# Nanobody design against ribosomal protein uL22

The target was large ribosomal subunit protein uL22 from Verrucomicrobiota.

Target sequence: MQTFAIMKNVPMSPQKMREVVRQIQGLPALQAQAVLKVVSRKSARFVAKTLDSAIANAEHNNKVKPETLLVKEAVAGAAASLRRFTPKARGSAGPIIKRRCHIKITVSDEMN

Starting nanobody, numbered sequentially: EVQLVESGGGLVQAGGSLRLSCVASGIILEGRILAWYRQPPGNERDWVATIDEEKVVYADSVKGRFTVSRDNAKNTLYLQMNSLEPEDTATYYCWDNELRIWGQGTLVTVSS

The two are predicted to dock like this:
Amino acid sequence: MQTFAIMKNVPMSPQKMREVVRQIQGLPALQAQAVLKVVSRKSARFVAKTLDSAIANAEHNNKVKPETLLVKEAVAGAAASLRRFTPKARGSAGPIIKRRCHIKITVSDEMN
Amino acid sequence: EVQLVESGGGLVQAGGSLRLSCVASGIILEGRILAWYRQPPGNERDWVATIDEEKVVYADSVKGRFTVSRDNAKNTLYLQMNSLEPEDTATYYCWDNELRIWGQGTLVTVSS
Repeated sequence: MQTFAIMKNVPMSPQKMREVVRQIQGLPALQAQAVLKVVSRKSARFVAKTLDSAIANAEHNNKVKPETLLVKEAVAGAAASLRRFTPKARGSAGPIIKRRCHIKITVSDEMN
Repeated sequence: EVQLVESGGGLVQAGGSLRLSCVASGIILEGRILAWYRQPPGNERDWVATIDEEKVVYADSVKGRFTVSRDNAKNTLYLQMNSLEPEDTATYYCWDNELRIWGQGTLVTVSS
């Protein structure tokens, strides 16, 4: 059985988010929660919320106990970028690109 | 070859203190996410604490009684256990999150 959660349009670059989701890939879900609590980066808070949602979905929809769940997949992908221009002088602005990402976390009670 | 070797376990009276060590070879522990786990006799492995460079998160059952630290010069992770209770009886394991490895464990027995 597999259950997932997605958080869309998170205001973090996909690269920075991948650094965090890599740390929880393949772990028991409860261990993954502990890892996310020690990571100081703001991106860890978004990942933790998404993981909690995936666990809650598995509990609610399939009556699966959280202690039996493994993080089968934890991925971050690019989302639409938010472009911003910083005024620097009259009639002149340089582009500032604020990257965004989607987070998908899949939990399963069956893991090879 | 990478190894984690736990030591310092033994028999201790309730209310006593014990310090466990985890010495690593083949890797440098500095900057890594590390953890302590324990497995009570006949039960599943339980999370105790997780540490990164600057932050430690503890399980509620040990908070205030256990302290994790590391000595990067000695490539060693420590678990200081105070106010020990019989429920703390377990084999204690050191864990490296990136390599996903355990040591062989060190047995702690707390008698009343």

All structures and binding outcomes here were computed, not measured.

## 1. Position 55

The first variant carried leucine in place of Lys55; predicted target binding was diminished. In the binder's CDR2, lysine had hydrogen-bonded to the backbone of target Lys37 and packed against target Val38. Leucine gave no reliable pose. Losing the polar tip may have cost more than was gained by removing a positive charge near target Arg45.

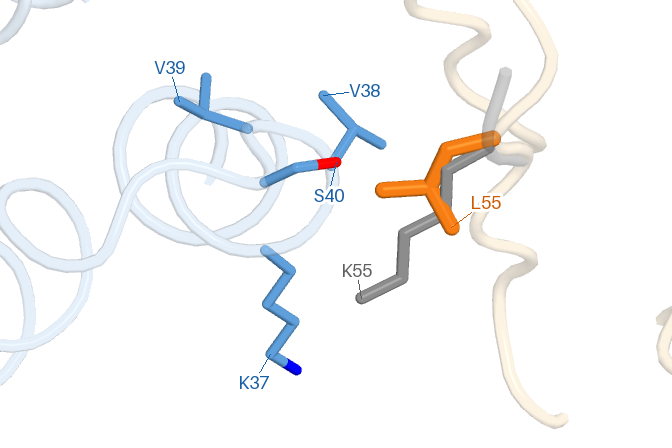
Leucine (orange) in place of Lys55 (gray), overlaid on the earlier pose beside target residues Lys37 to Ser40 (blue). Dashes in these pictures mark polar contacts in a single prediction; a bond that most other predictions lack is treated as absent in the text.

## 2. Position 28

Alanine in place of Ile28 in the binder was predicted to strengthen binding. Neither side chain at this CDR1 position touched the target consistently, so contacts did not explain the gain. This variant became the working design.

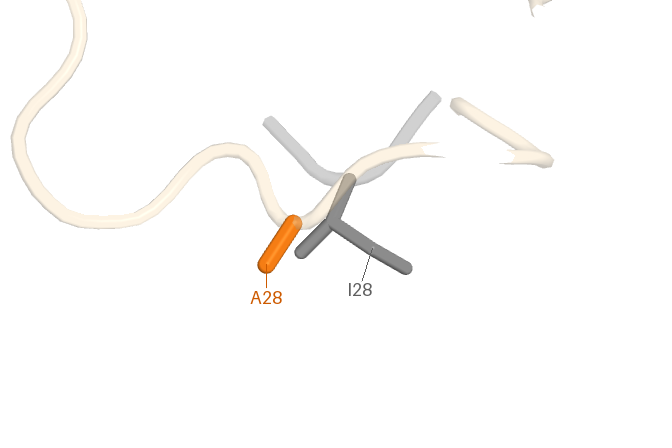
Alanine in place of Ile28, with no target residue near enough to draw.

## 3. Positions 52 and 97

Against the working design, glutamate in place of Asp52 with serine in place of Asn97 likely lost heavily on predicted binding. Asp52 had rested on target Val38, while Asn97 in CDR3 had hydrogen-bonded to the backbone and side chain of target Gln23. The variant could not be placed reliably. Serine may have been too short to stand in for the amide, though either substitution could have been responsible.

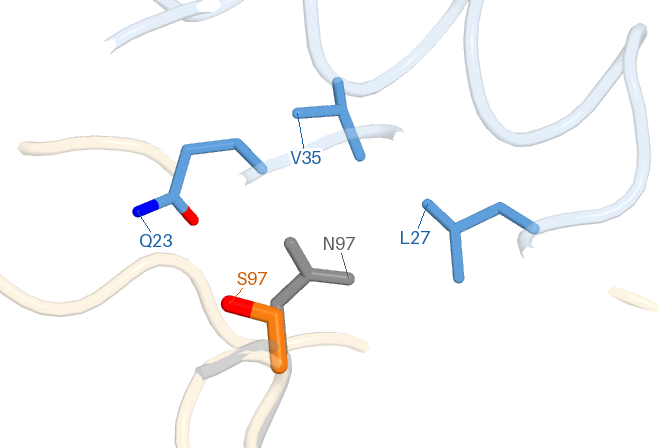
Serine in place of Asn97, overlaid on the earlier pose near target Gln23, Leu27 and Val35.

## 4. Positions 33 and 51

Next came phenylalanine in place of Ile33 and lysine in place of Ile51. The prediction was much weaker binding. Ile33 in CDR1 had packed against target Val35, whereas Ile51 had no stable contact. No dependable pose emerged. The ring may have fitted poorly, or the new charge may have unsettled CDR2.

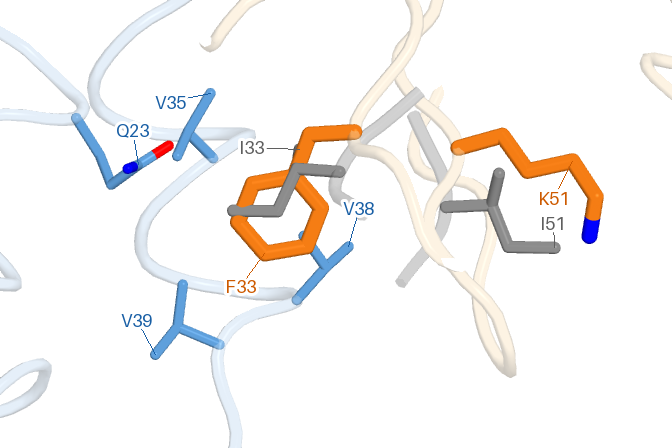
Phenylalanine in place of Ile33 and lysine in place of Ile51, with target Gln23, Val35, Val38 and Val39.

## 5. Positions 56 and 98

This variant carried histidine in place of Val56 and arginine in place of Glu98; predicted binding fell sharply. Val56 had only grazed target Val38, and Glu98 in CDR3 had no lasting contact. Those sparse interactions did not explain why the model could no longer place the binder with confidence.

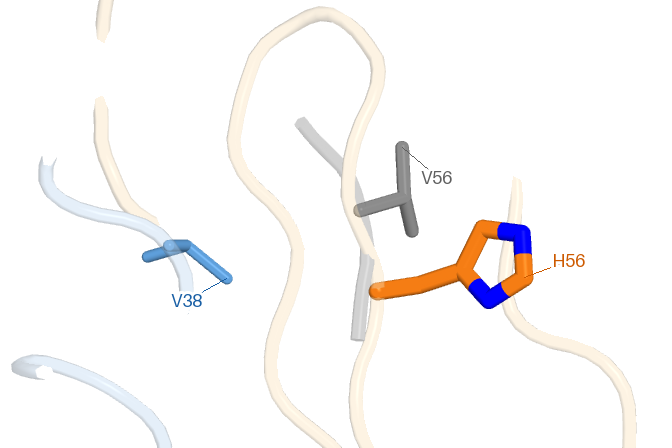
Histidine in place of Val56, near target Val38.

## 6. Positions 52 and 98

Threonine in place of Asp52, together with arginine in place of Glu98, was predicted to weaken binding greatly. Asp52 had lain against target Val38, and the variant had no trustworthy pose. Arg98 was shared with the previous variant, which cast suspicion on that charge reversal, although it was never tested alone.

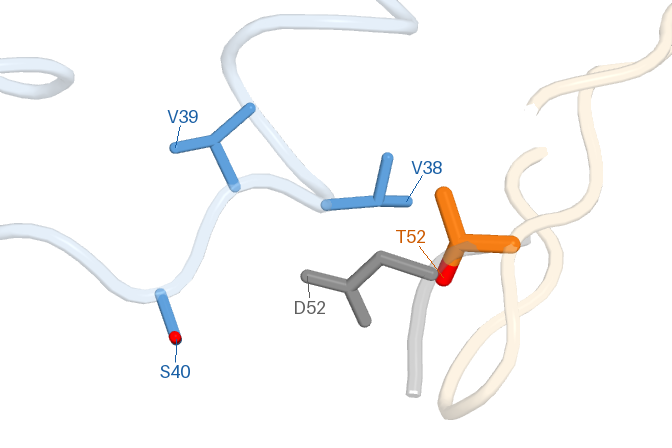
Threonine in place of Asp52, beside target Val38, Val39 and Ser40.

## 7. Positions 52 and 54

Against the working design, lysine in place of Asp52 with aspartate in place of Glu54 likely won by a wide margin on predicted binding. Lys52 kept the packing on target Val38, while Asp54 gave up a faint contact with target Ser40. The binder's Val57 gained target Ala34 and released Val38.

Lysine's long aliphatic stem may suit a valine neighbor better than a short carboxylate does, but the contacts changed little and neither substitution was isolated. Both were carried forward.

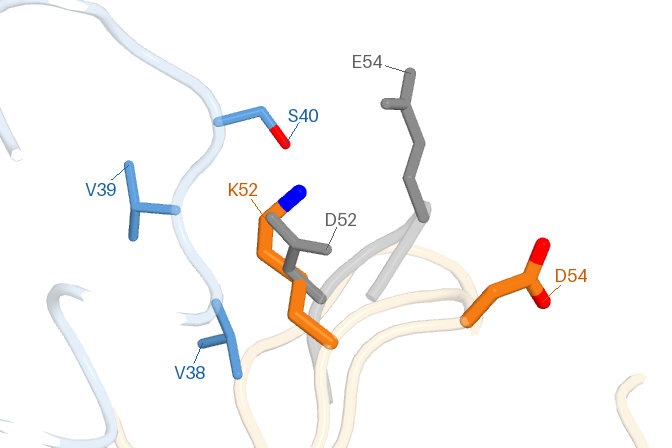
Lysine in place of Asp52 and aspartate in place of Glu54, with target Val38, Val39 and Ser40.

## 8. Positions 33 and 50

The next variant had alanine in place of Ile33 and serine in place of Thr50. The computed verdict was a steep drop in binding. Both original residues had packed on target Val35, and the variant found no reliable pose. Trimming them together plausibly removed too much nonpolar cover from this helix residue.

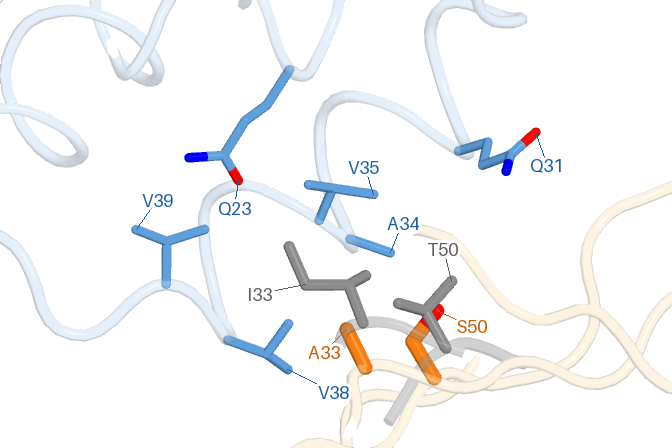
Alanine in place of Ile33 and serine in place of Thr50, with target residues including Ala34, Val35 and Val38.

## 9. Position 97

This variant carried valine in place of Asn97; predicted binding was diminished. Valine packed on target Val35 but lost the hydrogen bonding to target Gln23. As a lone substitution, it suggested that the amide's polar interactions were worth more here than added hydrophobic contact.

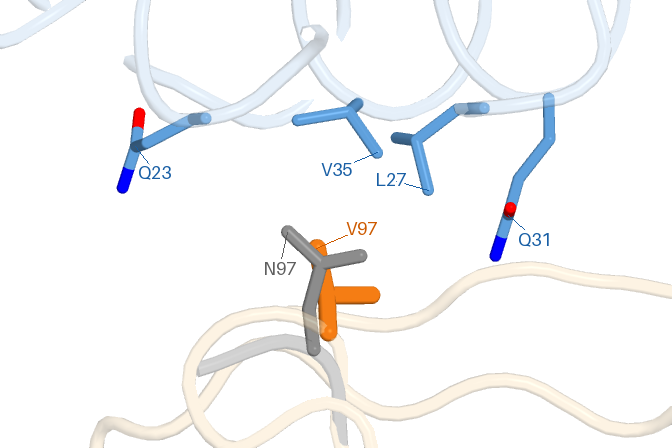
Valine in place of Asn97, among target Gln23, Leu27, Gln31 and Val35.

## 10. Position 57

Arginine in place of Val57 in the binder was predicted to weaken binding. Both residues packed on target Ala34 and Lys37, so no lost contact accounted for the result. Bringing a positive charge close to that lysine was a possible cause.

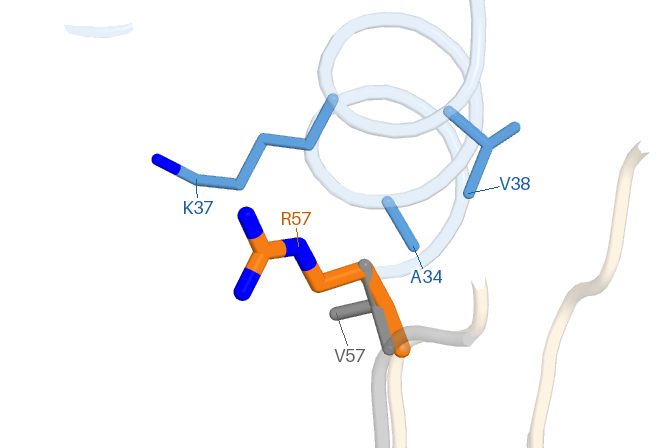
Arginine in place of Val57, beside target Ala34, Lys37 and Val38.

## 11. Positions 33 and 97

Against the working design, serine in place of Ile33 with leucine in place of Asn97 likely lost badly on predicted binding. The pair removed a hydrophobic partner for target Val35 and the amide that bonded to target Gln23. The pose became uncertain, and the effects could not be separated.

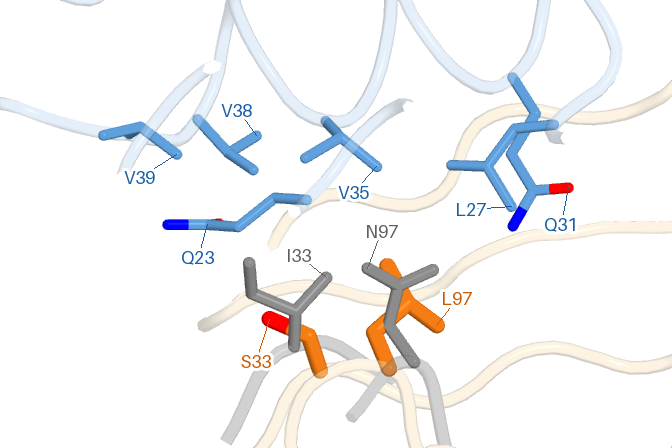
Serine in place of Ile33 and leucine in place of Asn97, with target residues including Gln23 and Val35.

## 12. Positions 50 and 100

Isoleucine in place of Thr50 was then paired with histidine in place of Arg100. The prediction was reduced binding. Ile50 extended its packing from target Val35 to Ala34 and Val38, and binder Val57 also reached Val38. In CDR3, Arg100 had hydrogen-bonded to the backbone of target Gln25 and lain against Leu27, but histidine only brushed them. Its shorter reach may have outweighed the extra packing.

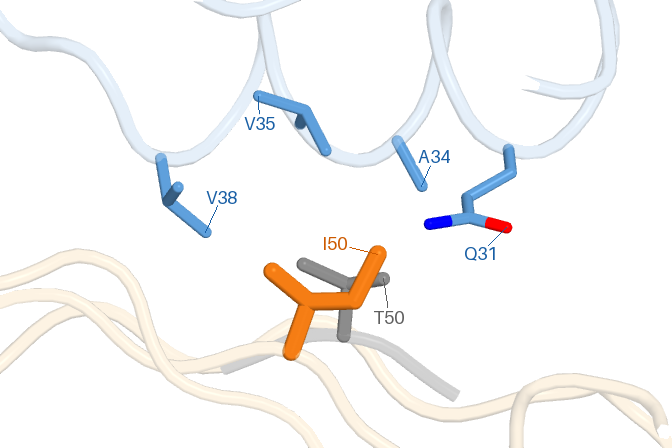
Isoleucine in place of Thr50, facing target Gln31, Ala34, Val35 and Val38.

## 13. Positions 52 and 57

This variant carried tyrosine in place of Lys52 and alanine in place of Val57; predicted binding declined. Tyr52 kept target Val38 and added Val39, while Ala57 kept target Lys37 but lost Ala34. The cost could have come from that lost packing or from removing the lysine.

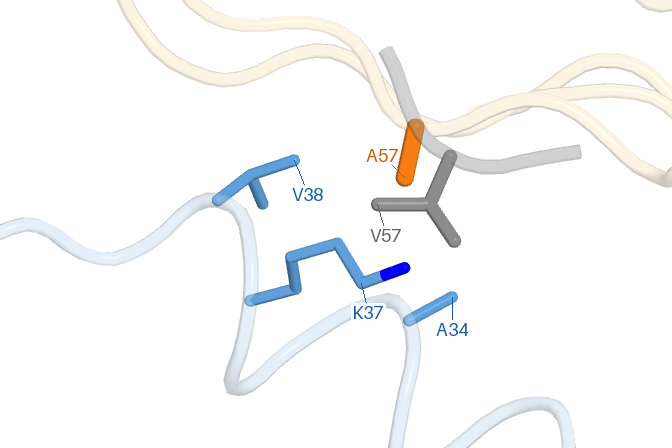
Alanine in place of Val57, near target Ala34, Lys37 and Val38.

## 14. Positions 50 and 55

Leucine in place of Thr50, with arginine in place of Lys55, was predicted to leave binding about the same. Leu50 added target Ala34 to its Val35 contact. Lys55 had by then been hydrogen-bonding to target Ser40; arginine bonded to the target's Lys37 backbone instead, packing on Val38 and Ser40.

Binder Val57 traded target Ala34 for Val38, and binder Glu98 formed a salt bridge with target Arg22. A long, basic hydrogen-bond donor seemed acceptable at 55, but the pair was not carried forward.

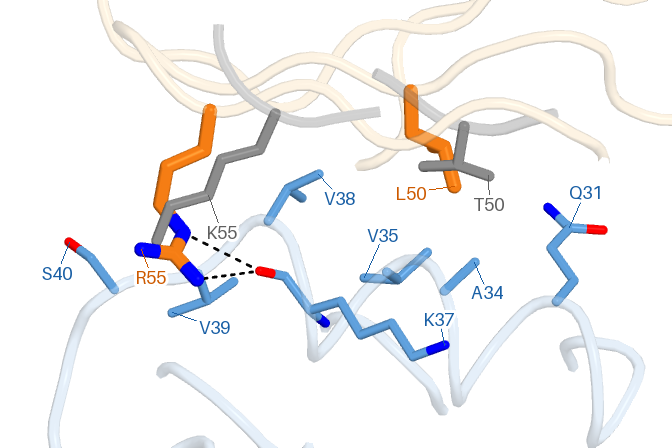
Leucine in place of Thr50 and arginine in place of Lys55, with target residues including Ala34, Val35, Lys37 and Ser40.

## 15. Positions 50 and 97

Against the working design, valine in place of Thr50 with alanine in place of Asn97 likely lost by a large margin on predicted binding. Val50 packed on target Ala34, Val35 and Val38, while binder Val57 and Trp95 gained target Val38 and Leu27, respectively. Ala97 made no consistent contact. Broader packing apparently could not replace the hydrogen bonding to target Gln23.

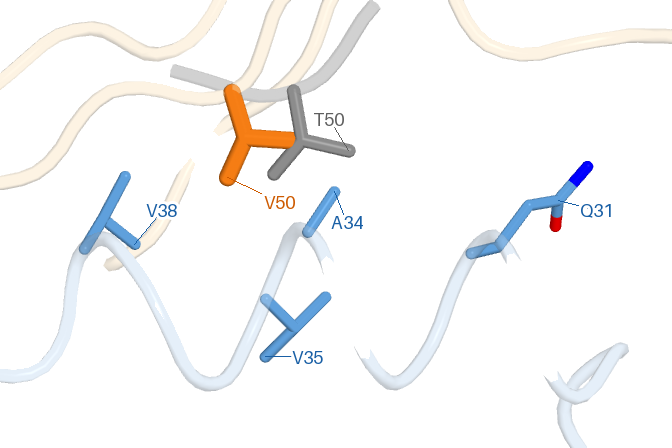
Valine in place of Thr50, facing target Gln31, Ala34, Val35 and Val38.

## 16. Position 100

Next came serine in place of Arg100. The computed verdict was weaker binding. Serine reached neither the target's Gln25 backbone nor Leu27, and binder Asn97 lost its bond to the side chain of target Gln23. Arginine therefore seemed both to grip this loop and to help hold Asn97 in position.

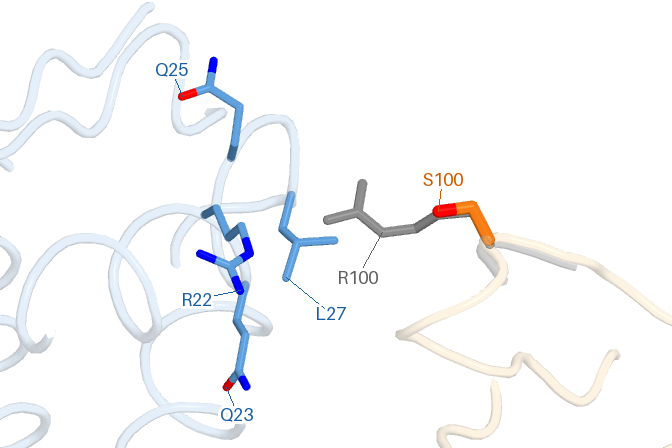
Serine in place of Arg100, with target Arg22, Gln23, Gln25 and Leu27.

## 17. Positions 55 and 56

This variant carried tryptophan in place of Lys55 and serine in place of Val56; predicted binding was diminished. Trp55 retained packing on target Val38 but lost the hydrogen bond to target Ser40. Ser56 skimmed Val38 as valine had, and binder Val57 gained contact with it. The result echoed leucine at 55, although serine may have contributed.

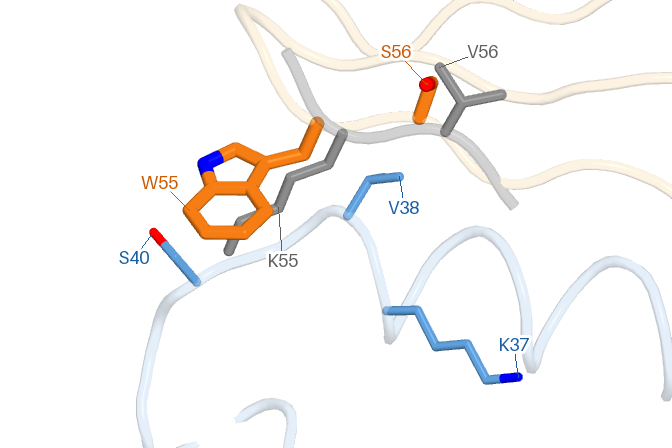
Tryptophan in place of Lys55 and serine in place of Val56, beside target Lys37, Val38 and Ser40.

## 18. Positions 35 and 56

Glycine in place of Ala35 in the binder, with threonine in place of Val56, was predicted to strengthen binding. Gly35 in CDR1 dropped a marginal contact with target Gln31, and Thr56 still only grazed target Val38. These small changes did not explain the gain or show which substitution produced it. Both were kept.

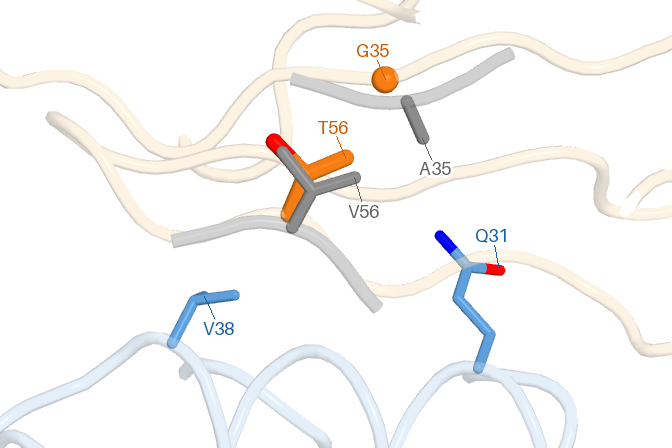
Glycine in place of Ala35 and threonine in place of Val56, with target Gln31 and Val38.

## The final design and what the target favored

The last variant was the best overall, with a confidently modelled interface and far stronger predicted binding than the start. It carried Ala28, Gly35, Lys52, Asp54 and Thr56.

Final sequence: EVQLVESGGGLVQAGGSLRLSCVASGIALEGRILGWYRQPPGNERDWVATIKEDKTVYADSVKGRFTVSRDNAKNTLYLQMNSLEPEDTATYYCWDNELRIWGQGTLVTVSS

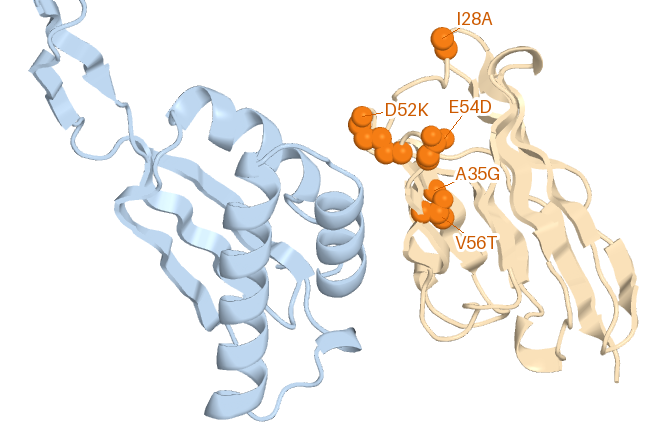
The final complex, with the target pale blue, the binder pale orange and side chains changed from the start as orange spheres.

The predictions favored polar anchors beside a hydrophobic patch. In CDR3, Asn97 supplied an amide for target Gln23, while the long Arg100 hydrogen-bonded to the backbone of target Arg22, Gln23 and Gln25 and packed on Leu27. Framework residues Tyr37 and Trp47 were never varied: the tyrosine hydrogen-bonded to target Gln31, and the tryptophan covered target Leu30, Gln31 and Ala34.

Along the target's helix, medium-sized branched side chains were favored: Ile33 on Val35, Thr50 on Ala34 and Val35, and Val57 on Ala34 and Lys37. Target Val38 was best served by long, basic residues, with lysine at binder position 52 and lysine or possibly arginine at 55. More hydrophobic residues at 50 added contacts, but never improved predicted binding in the pairs tried.

The predictions argued against replacing Asn97, shortening Arg100, putting hydrophobic residues at 55 or placing arginine at 57. On the evidence of paired substitutions only, they also discouraged changing Ile33 or reversing the charge of Glu98.